# Exploring an antibody's interface with a DUF465 protein

The target was a DUF465 domain-containing protein from Acidobacteriota, possibly just one domain of it. The starting binder was an antibody Fv, numbered here sequentially along each chain.

Target sequence: MDLVDVTQRLVGLRQEIRDLQDMNSQYQDRDSHSQTDKSSLEQRRLRLVQIKDELADMKRRQARHWKG

Starting design: VH: QVQLQQSGPEDVKPGASVKISCKASGYSSGYSSFAWNWVKQSPGKGLEWLAHIYFSGITLYNPSLKSRATLTVDKSSSTVYLELRSLTSEDSSVYYCARPGPDYVAGALAYWGQGTTVTVSS VL: DIVMTQTPSSLPVSLGDQASISCRSSQSLSDSSGYNLLEWYLQKPGQSPKLLIYKASNRASGVPDRFSGSGSGTDFTLKISRVEAEDLGIYYCFQSMGSPRTFGAGTKLELK

This is the structural model for those sequences.
Amino acid sequence: MDLVDVTQRLVGLRQEIRDLQDMNSQYQDRDSHSQTDKSSLEQRRLRLVQIKDELADMKRRQARHWKG
Amino acid sequence: QVQLQQSGPEDVKPGASVKISCKASGYSSGYSSFAWNWVKQSPGKGLEWLAHIYFSGITLYNPSLKSRATLTVDKSSSTVYLELRSLTSEDSSVYYCARPGPDYVAGALAYWGQGTTVTVSS
Amino acid sequence: DIVMTQTPSSLPVSLGDQASISCRSSQSLSDSSGYNLLEWYLQKPGQSPKLLIYKASNRASGVPDRFSGSGSGTDFTLKISRVEAEDLGIYYCFQSMGSPRTFGAGTKLELK
Repeated sequence: MDLVDVTQRLVGLRQEIRDLQDMNSQYQDRDSHSQTDKSSLEQRRLRLVQIKDELADMKRRQARHWKG
Repeated sequence: QVQLQQSGPEDVKPGASVKISCKASGYSSGYSSFAWNWVKQSPGKGLEWLAHIYFSGITLYNPSLKSRATLTVDKSSSTVYLELRSLTSEDSSVYYCARPGPDYVAGALAYWGQGTTVTVSS
Repeated sequence: DIVMTQTPSSLPVSLGDQASISCRSSQSLSDSSGYNLLEWYLQKPGQSPKLLIYKASNRASGVPDRFSGSGSGTDFTLKISRVEAEDLGIYYCFQSMGSPRTFGAGTKLELK
């Protein structure tokens, strides 16, 4: 993955994080939640974990490449 | 450079469903993590943002759709789909797919499909 | 929903005129990094919309420098320094700060 590809991936992931956080904030602002709302929240939380893991992995790969 | 190709026009009766496709091709189409957006334009009217979907499957819908829409993605063919159900004459419009470019923010829709005309008539 | 109010709805011009289009949002479009999540699009007759300006003031690739965007927070302006025939069409502002995303109602730039 070259620098351009990494940059595009990072921009996209940051945009997805913002959308996920906004939707989670809207969920928390409601007084009651349907079962569909609860299931969607869980999907969003799992996706945030996946993104965190991917960002951490990208950082480790870049650090090894830079030092290499 | 991404090119977005949409499926052809649809002529349907009220109460029917349609499923519109938007296929990405080009150099970076498989590496994008940007959301794919759908935008509606009624005859002689402006633009309405309908929904977006990420390749992860995470979606956001405009409440104006009243839960009548479903977005899906086929990662292997770089194709996203918009399904609209329980159609009425109010759904007669041109539907665009669009997505951001690599140096832009989520709302900076650099790439647009050619549009798909849906006509709902008795 | 964040309401986007565009004025004017129609803007008659002569070629070579300066044109100015206003977009006002019901809520701030500034994100936590200080970016204004406001875009401008042009839709020419029979065509898909084209991105002109992103983050309020940045021209998209290939957009002539006679187009400039300005503003912050809730008040934004698109200017065309010397209108050419290819600039005629409908201009839309768009926000991606809130959910749902919303467009302004459009401004038709047309010849007198």

The antibody sat against a helical surface. Heavy Ser33, Phe34, Pro102 and Ala106 covered the stretch from target Gln8 to Gln15. Heavy His52, Tyr54 and Ser56 met target Glu16 and Asp19, while heavy Ile58 lay against target Leu20, Arg44 and Arg47, and heavy Leu60 against target Met23. Light Arg101 formed a salt bridge with target Asp19, and light Ser99 hydrogen-bonded to target Asp22.

All structures and binding effects described here were computed, not measured in a laboratory. Each variant was compared with its parent, the best design up to that point.

## The heavy loops and their light-chain neighbours

Once heavy Ser33Lys and light Arg101Lys were made, the binder was predicted to grip the target more loosely than the starting design. Ser33 had nestled against target Arg9 and Gly12, and Arg101 had paired with target Asp19. The variant could not be placed reliably. A lysine near target Arg9 might have been repelled, but either mutation could have been responsible.

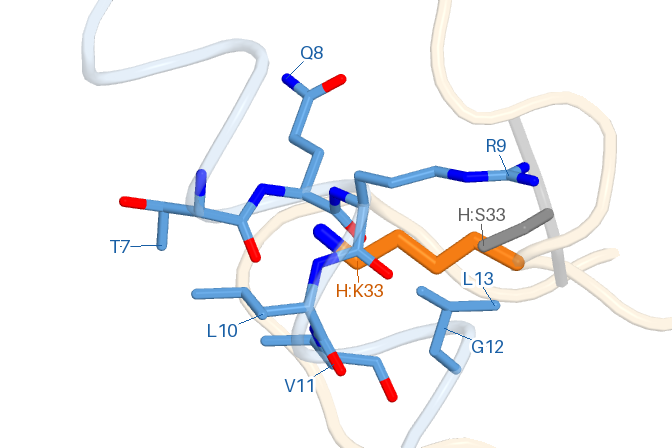
Heavy Ser33Lys overlaid on the parent's pose near target Arg9 and Gly12, with the old side chain gray, the new one orange and target residues blue. Here and below, any dashes link polar atoms that lie close in one sampled model; the text counts only contacts that most of the models share.

The heavy Val105Tyr variant's predicted grip was tighter than before. In CDR-H3, valine had only grazed target Gln15, whereas the larger ring rested on target Val11, plausibly burying more nonpolar surface. The antibody also shifted: light Ser33 gained a hydrogen bond to target Arg14 and heavy Tyr31 met target Arg9, while heavy Phe34 left target Val11 and Gly12. This variant became the parent.

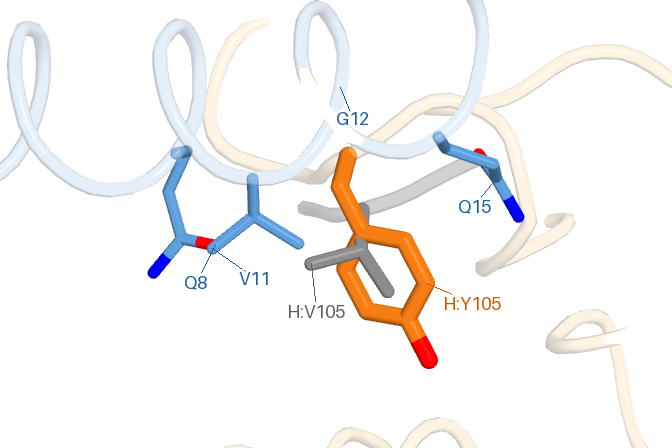
Heavy Val105Tyr near target Val11 and Gln15, with the old binder overlaid on the new pose.

For heavy Tyr54Lys, the prediction was a major setback. This CDR-H2 tyrosine had lain against target Glu16 and Asp19, hydrogen-bonding to the backbone of the former and to the latter. With lysine, no dependable binding arrangement emerged. Although a positive charge might seem suited to these acids, it apparently could not replace a rigid ring tipped with a hydroxyl.

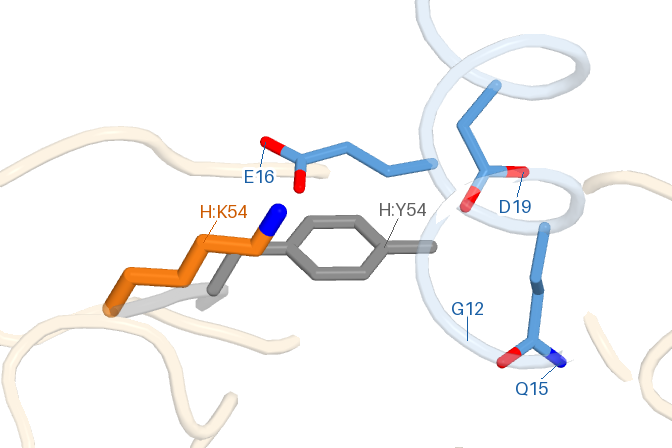
Heavy Tyr54Lys overlaid on the parent's pose near target Gln15, Glu16 and Asp19.

The variant carrying heavy Leu60Phe and light Arg101Lys was modelled as a far worse binder than the parent. Leu60 and Arg101 had both contacted target Asp19, and the mutated antibody's position was uncertain. Phenylalanine may have crowded the site, or lysine may have lacked arginine's reach and broad bonding group. Lys101 had now appeared in two weaker variants, though never alone.

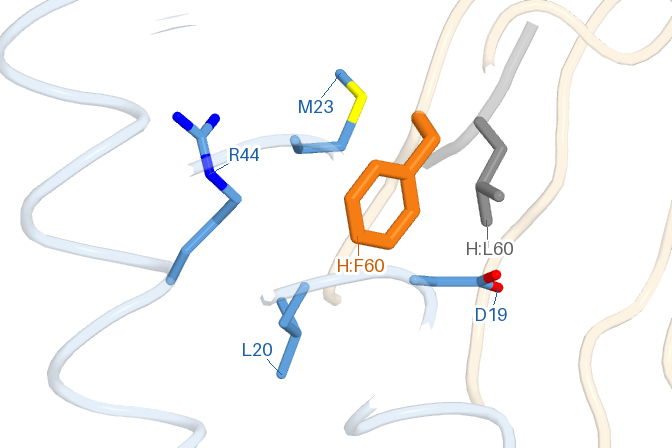
Heavy Leu60Phe near target Asp19, Leu20, Met23 and Arg44.

With light Lys55Pro, the predicted association seemed to hold. The CDR-L2 lysine had only brushed target Thr7 and Gln8, and proline made no lasting contact, suggesting that this position contributed little. A salt bridge appeared between light Asp31 and target Arg14 without a net benefit, and the parent was kept.

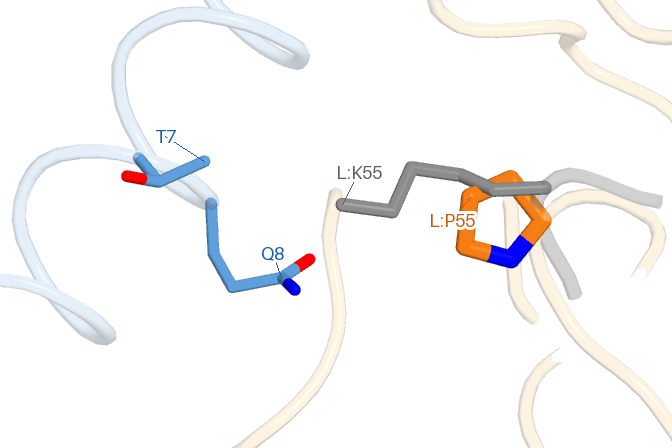
Light Lys55Pro near target Thr7 and Gln8.

The variant combining heavy Gly107Arg and light Ser99Val was expected to bind less strongly. Arginine exchanged glycine's backbone hydrogen bond to target Gln15 for salt bridges with target Asp19 and Asp22. Light residue 99 went from skimming those acids to skimming target Gln26. The antibody moved, and heavy Tyr105 lost target Val11, so the new charge pairs may have come at the expense of the existing fit.

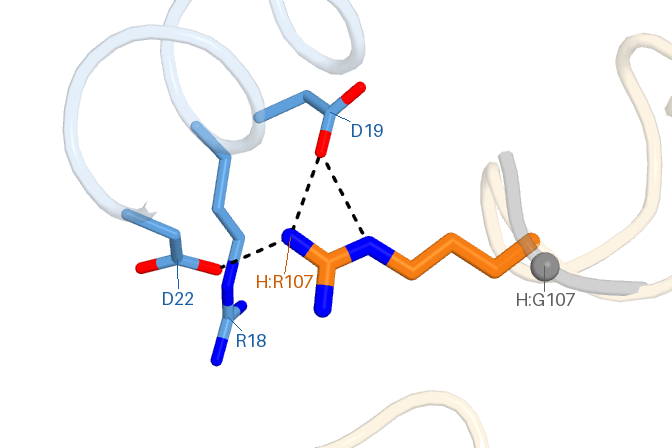
Heavy Gly107Arg near target Arg18, Asp19 and Asp22, with the old binder overlaid on the new pose.

Once heavy Tyr31Trp and heavy Tyr105Phe were introduced, the modelled grip was looser than the parent's. Tryptophan did not keep Tyr31's contact with target Arg9, and phenylalanine scarcely reached target Val11. As the antibody shifted, light Ser33 also lost its bond to target Arg14. These aromatic rings were apparently not interchangeable, though which swap mattered was unresolved.

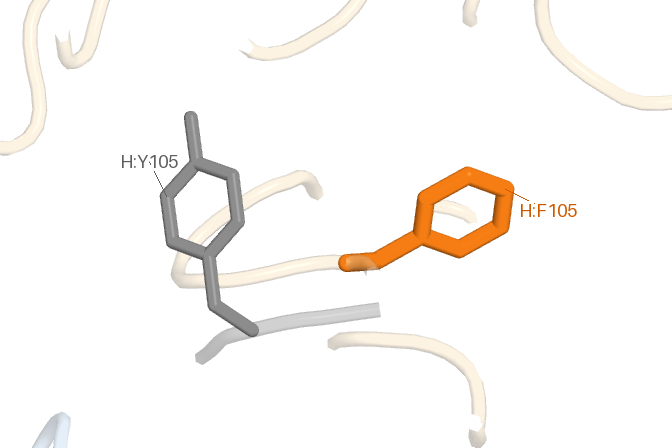
Heavy Tyr105Phe with the old binder overlaid on the new pose and no target residue near enough to draw.

## CDR-H2, CDR-L3 and the middle of the site

With heavy Thr59Ala and light Met97Gln, the variant's computed grip was looser than before. Heavy residue 59 remained at the fringe of target Met23. Light Met97 had leaned on target Arg18, and glutamine hydrogen-bonded to it instead, while heavy Leu60 lost target Asp19. The contacts did not clearly explain the decline, although exposed hydrogen bonds often gain little over bonds to water.

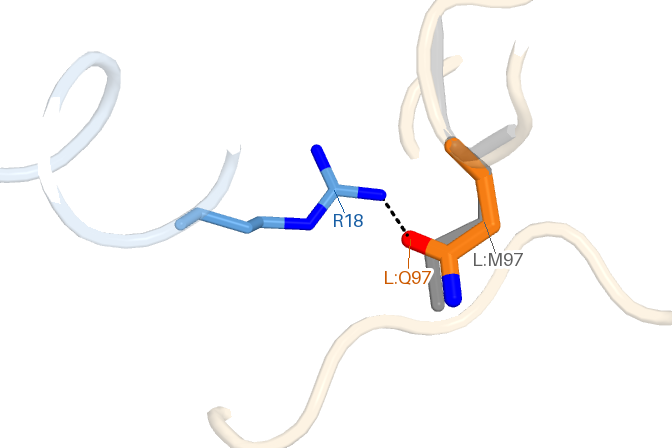
Light Met97Gln beside target Arg18, with the old binder overlaid on the new pose.

For heavy His52Arg together with light Gly98Ser, the prediction was an improvement. Neither original residue had held a steady contact in the parent. Arg52 now formed a salt bridge with target Asp19, and Ser98 donated a hydrogen bond to target Asp22, both suitable partners for acidic side chains. The antibody resettled, bringing heavy Pro102 onto target Gln8 and taking heavy Tyr105 off target Val11. Both mutations passed into the new parent.

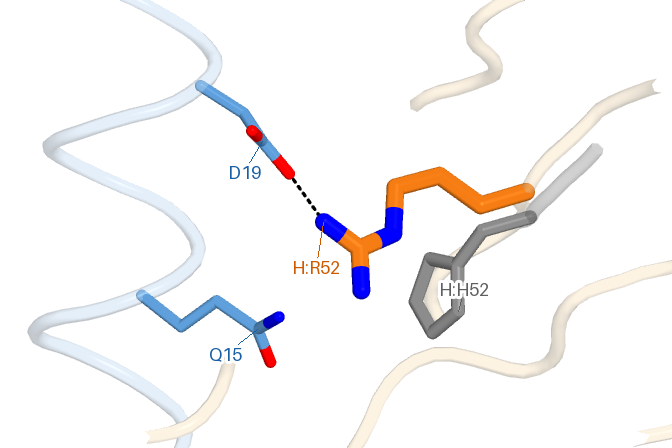
Heavy His52Arg near target Gln15 and Asp19.

The heavy Arg52His variant was predicted to be a worse binder than this parent. Histidine still touched target Asp19, but the salt bridge was gone. Because light Ser98 remained, this reversal isolated the value of Arg52, probably a matter of its length and dependable positive charge.

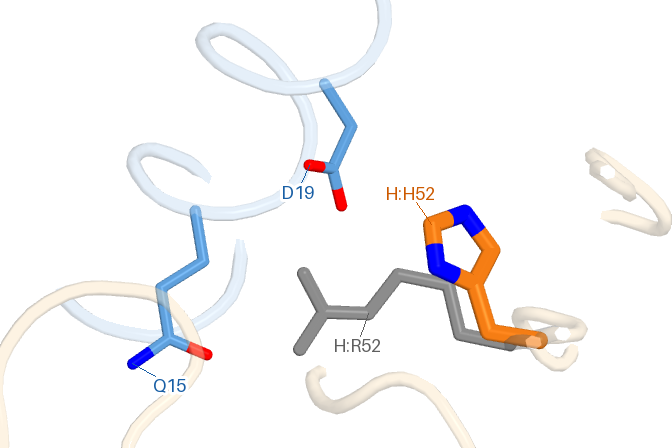
Heavy Arg52His near target Gln15 and Asp19.

## The edges and centre of the interface

With heavy Ser29Leu and heavy Gly30Asp, the modelled association seemed unchanged. Leucine gave up Ser29's hydrogen bond to target Asp5. Glycine had lightly touched target Asp5, Gln8 and Arg9, and aspartate only grazed Arg9, forming no salt bridge. This edge of CDR-H1 appeared tolerant, and the parent stayed.

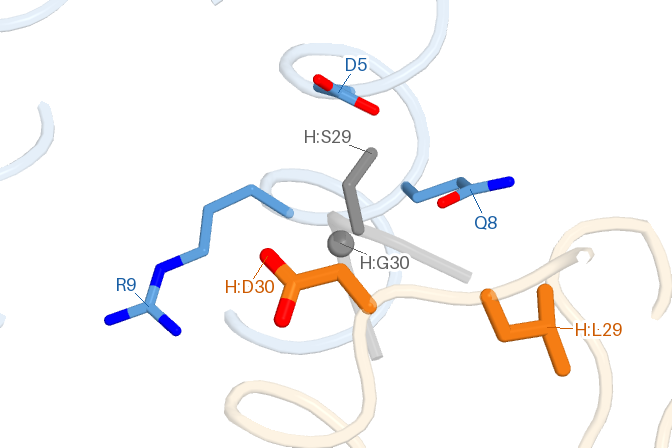
Heavy Ser29Leu and Gly30Asp near target Asp5, Gln8 and Arg9.

The heavy Leu60Asn variant probably bound less strongly, according to the prediction. Leucine had spanned target Asp19 and Met23, while asparagine kept only Met23. Heavy Ser33 also lost a hydrogen bond to the backbone of target Arg9. A polar amide was presumably a poorer neighbour for methionine than leucine's branched hydrocarbon.

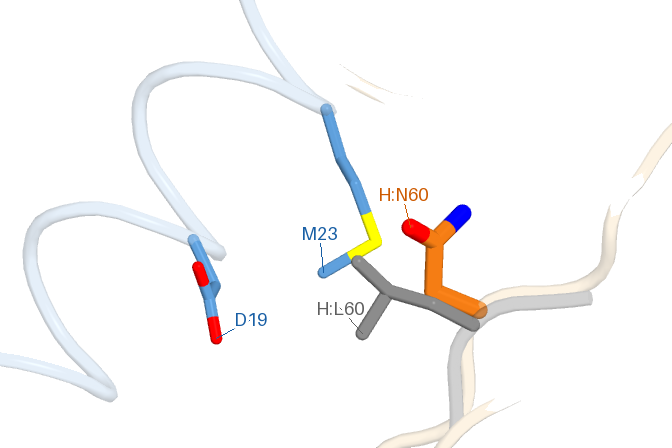
Heavy Leu60Asn near target Asp19 and Met23.

Once heavy Arg52His and light Arg101Tyr were combined, the binder was predicted to grip far more loosely than the parent. Each arginine's salt bridge to target Asp19 became a hydrogen bond, and heavy Leu60 lost its contact there. The drop exceeded that for Arg52His alone, suggesting that light Arg101 mattered too and that neutral donors were poor substitutes at this acid.

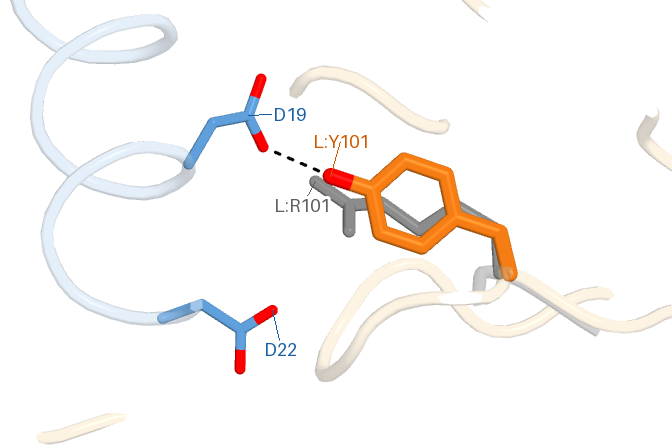
Light Arg101Tyr near target Asp19 and Asp22.

With heavy Arg52Tyr and light Arg101Tyr, the expected grip was looser than the parent's. Tyr52 rested against target Asp19 and Tyr101 hydrogen-bonded to it, again replacing the salt bridges. Light Ser98 also let go of target Asp22. Heavy Phe34 and Tyr104 gained contacts with target Gln15, which may have softened the loss relative to the histidine version.

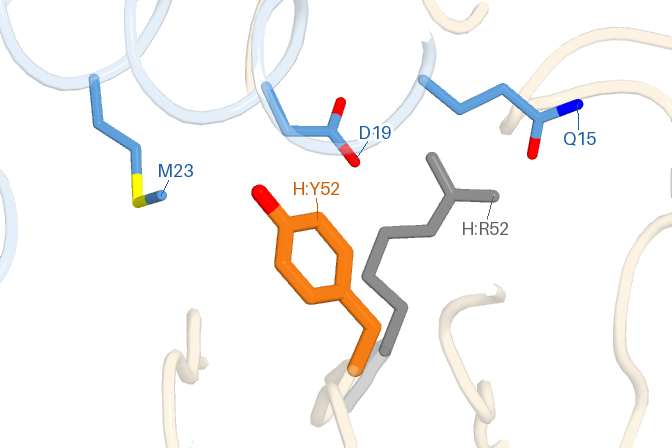
Heavy Arg52Tyr near target Gln15, Asp19 and Met23.

For light Leu37Ala with light Ser98Gly, the computed result was a setback. Alanine lacked Leu37's contact with target Arg18, and glycine had no hydroxyl to offer target Asp22. Both mutations trimmed away a side-chain contact, so the cost could not be assigned to either alone.

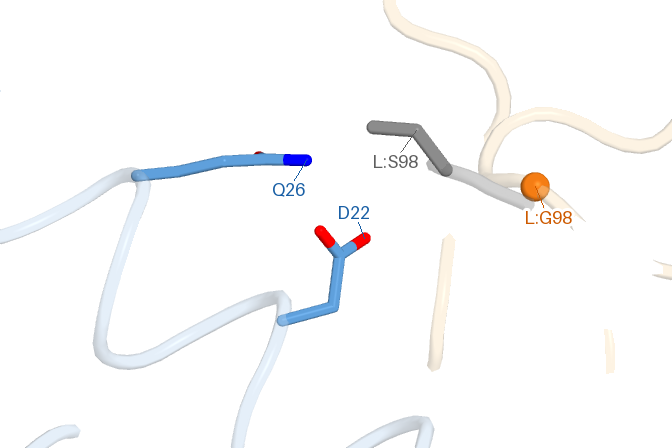
Light Ser98Gly near target Asp22 and Gln26.

The variant with heavy Ser29Asn and light Met97Arg was modelled to be about as good a binder as the parent, and was not adopted. Asparagine lost the hydrogen bond to target Asp5, which again looked dispensable. Methionine had only brushed target Arg18 in this parent, and arginine made no persistent contact, perhaps sparing it repulsion from the like charge.

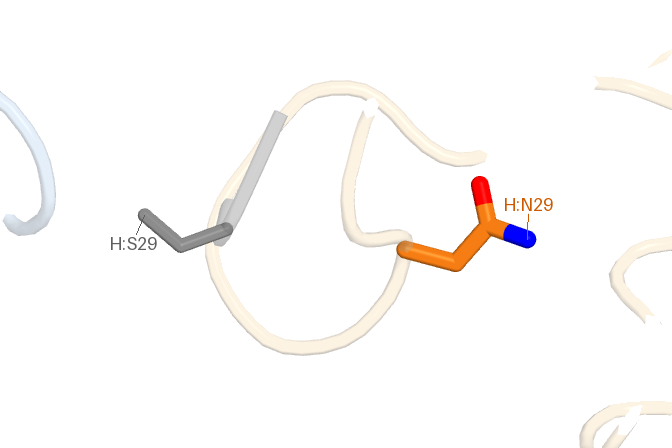
Heavy Ser29Asn with the old binder overlaid on the new pose and no target residue within drawing range.

## Around target Gln15 and Arg18

With light Met97Asp, the predicted association seemed to deteriorate. Aspartate turned methionine's glancing contact with target Arg18 into a salt bridge and a backbone hydrogen bond. However, neighbouring light Ser98 and Ser99 lost their bonds to target Asp22 and Gln26, respectively. As in the glutamine variant, closer polar contact with Arg18 brought no benefit, here possibly because it disturbed the rest of CDR-L3.

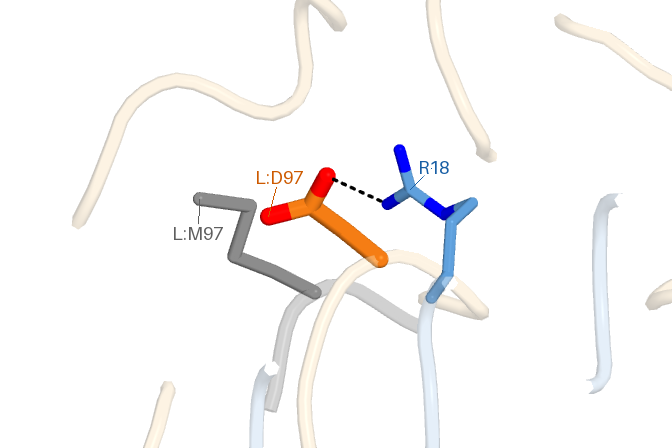
Light Met97Asp beside target Arg18.

The variant with heavy Ala106Gly and light Ser96Asn was predicted to bind more strongly. Glycine touched target Gln15 more lightly than alanine had, and light residue 96 stayed marginal to target Arg18. The gains lay elsewhere: heavy Phe34 settled against target Gln15 and heavy Ser28 hydrogen-bonded to target Asp5, although light Arg101 came near the like-charged target Arg18. Removing a methyl group may have made room for Phe34, but neither mutation was tried alone. Both were kept.

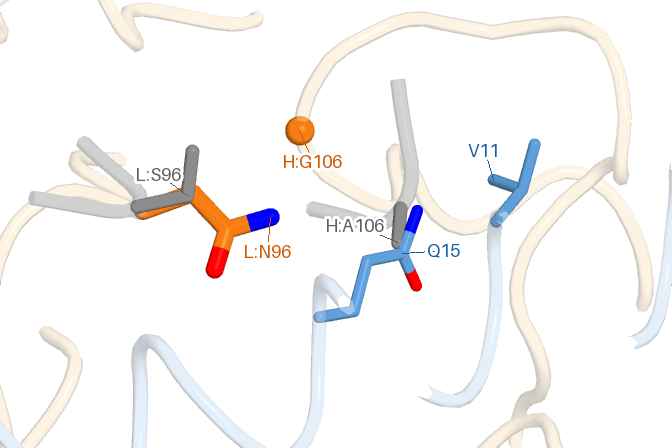
Heavy Ala106Gly and light Ser96Asn, with target Val11 and Gln15.

## What the target wants from a binder

That last variant was the best overall, with a confidently modelled interface and far better predicted binding than the starting design. It carried heavy His52Arg, Val105Tyr and Ala106Gly, plus light Ser96Asn and Gly98Ser.

Final design: VH: QVQLQQSGPEDVKPGASVKISCKASGYSSGYSSFAWNWVKQSPGKGLEWLARIYFSGITLYNPSLKSRATLTVDKSSSTVYLELRSLTSEDSSVYYCARPGPDYYGGALAYWGQGTTVTVSS VL: DIVMTQTPSSLPVSLGDQASISCRSSQSLSDSSGYNLLEWYLQKPGQSPKLLIYKASNRASGVPDRFSGSGSGTDFTLKISRVEAEDLGIYYCFQNMSSPRTFGAGTKLELK

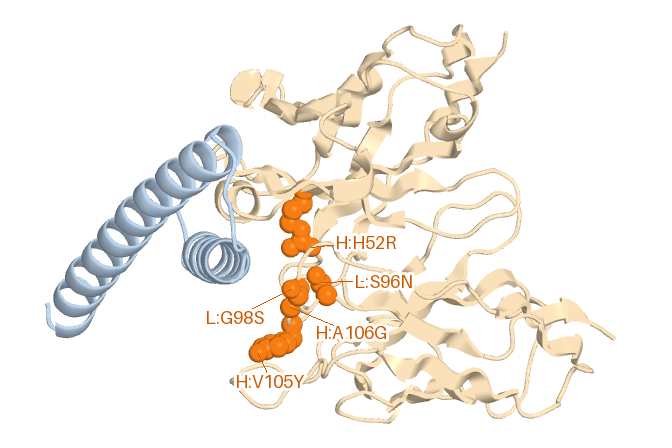
The whole final complex, with the target pale blue, the binder pale orange and side chains differing from the start as orange spheres.

The predictions favored a binder organised around target Asp19, with arginines at heavy 52 and light 101, tyrosine at heavy 54 and a nonpolar leucine at heavy 60 reaching to target Met23. Small hydrogen-bonding residues at light 98 and 99 suited target Asp22 and Gln26.

On the flanks, heavy Ser33 and Phe34 covered target Gln8 to Gln15, and heavy Ser56 and Ile58 met target Glu16, Leu20 and the region from Gln43 to Arg47. Of these, only Ser33 was varied, so their roles rested mainly on modelled contacts. In CDR-H3, the favored design had glycine at heavy 106 and tyrosine at heavy 105, although that ring's contact with target Val11 did not persist. Heavy 29 and 30 and light 55 appeared tolerant.

The predictions argued against neutral replacements for the arginines at target Asp19, lysine at heavy 54 and asparagine at heavy 60. They also discouraged adding a salt bridge at the expense of surrounding contacts, as seen in the variants with heavy Arg107 and light Asp97.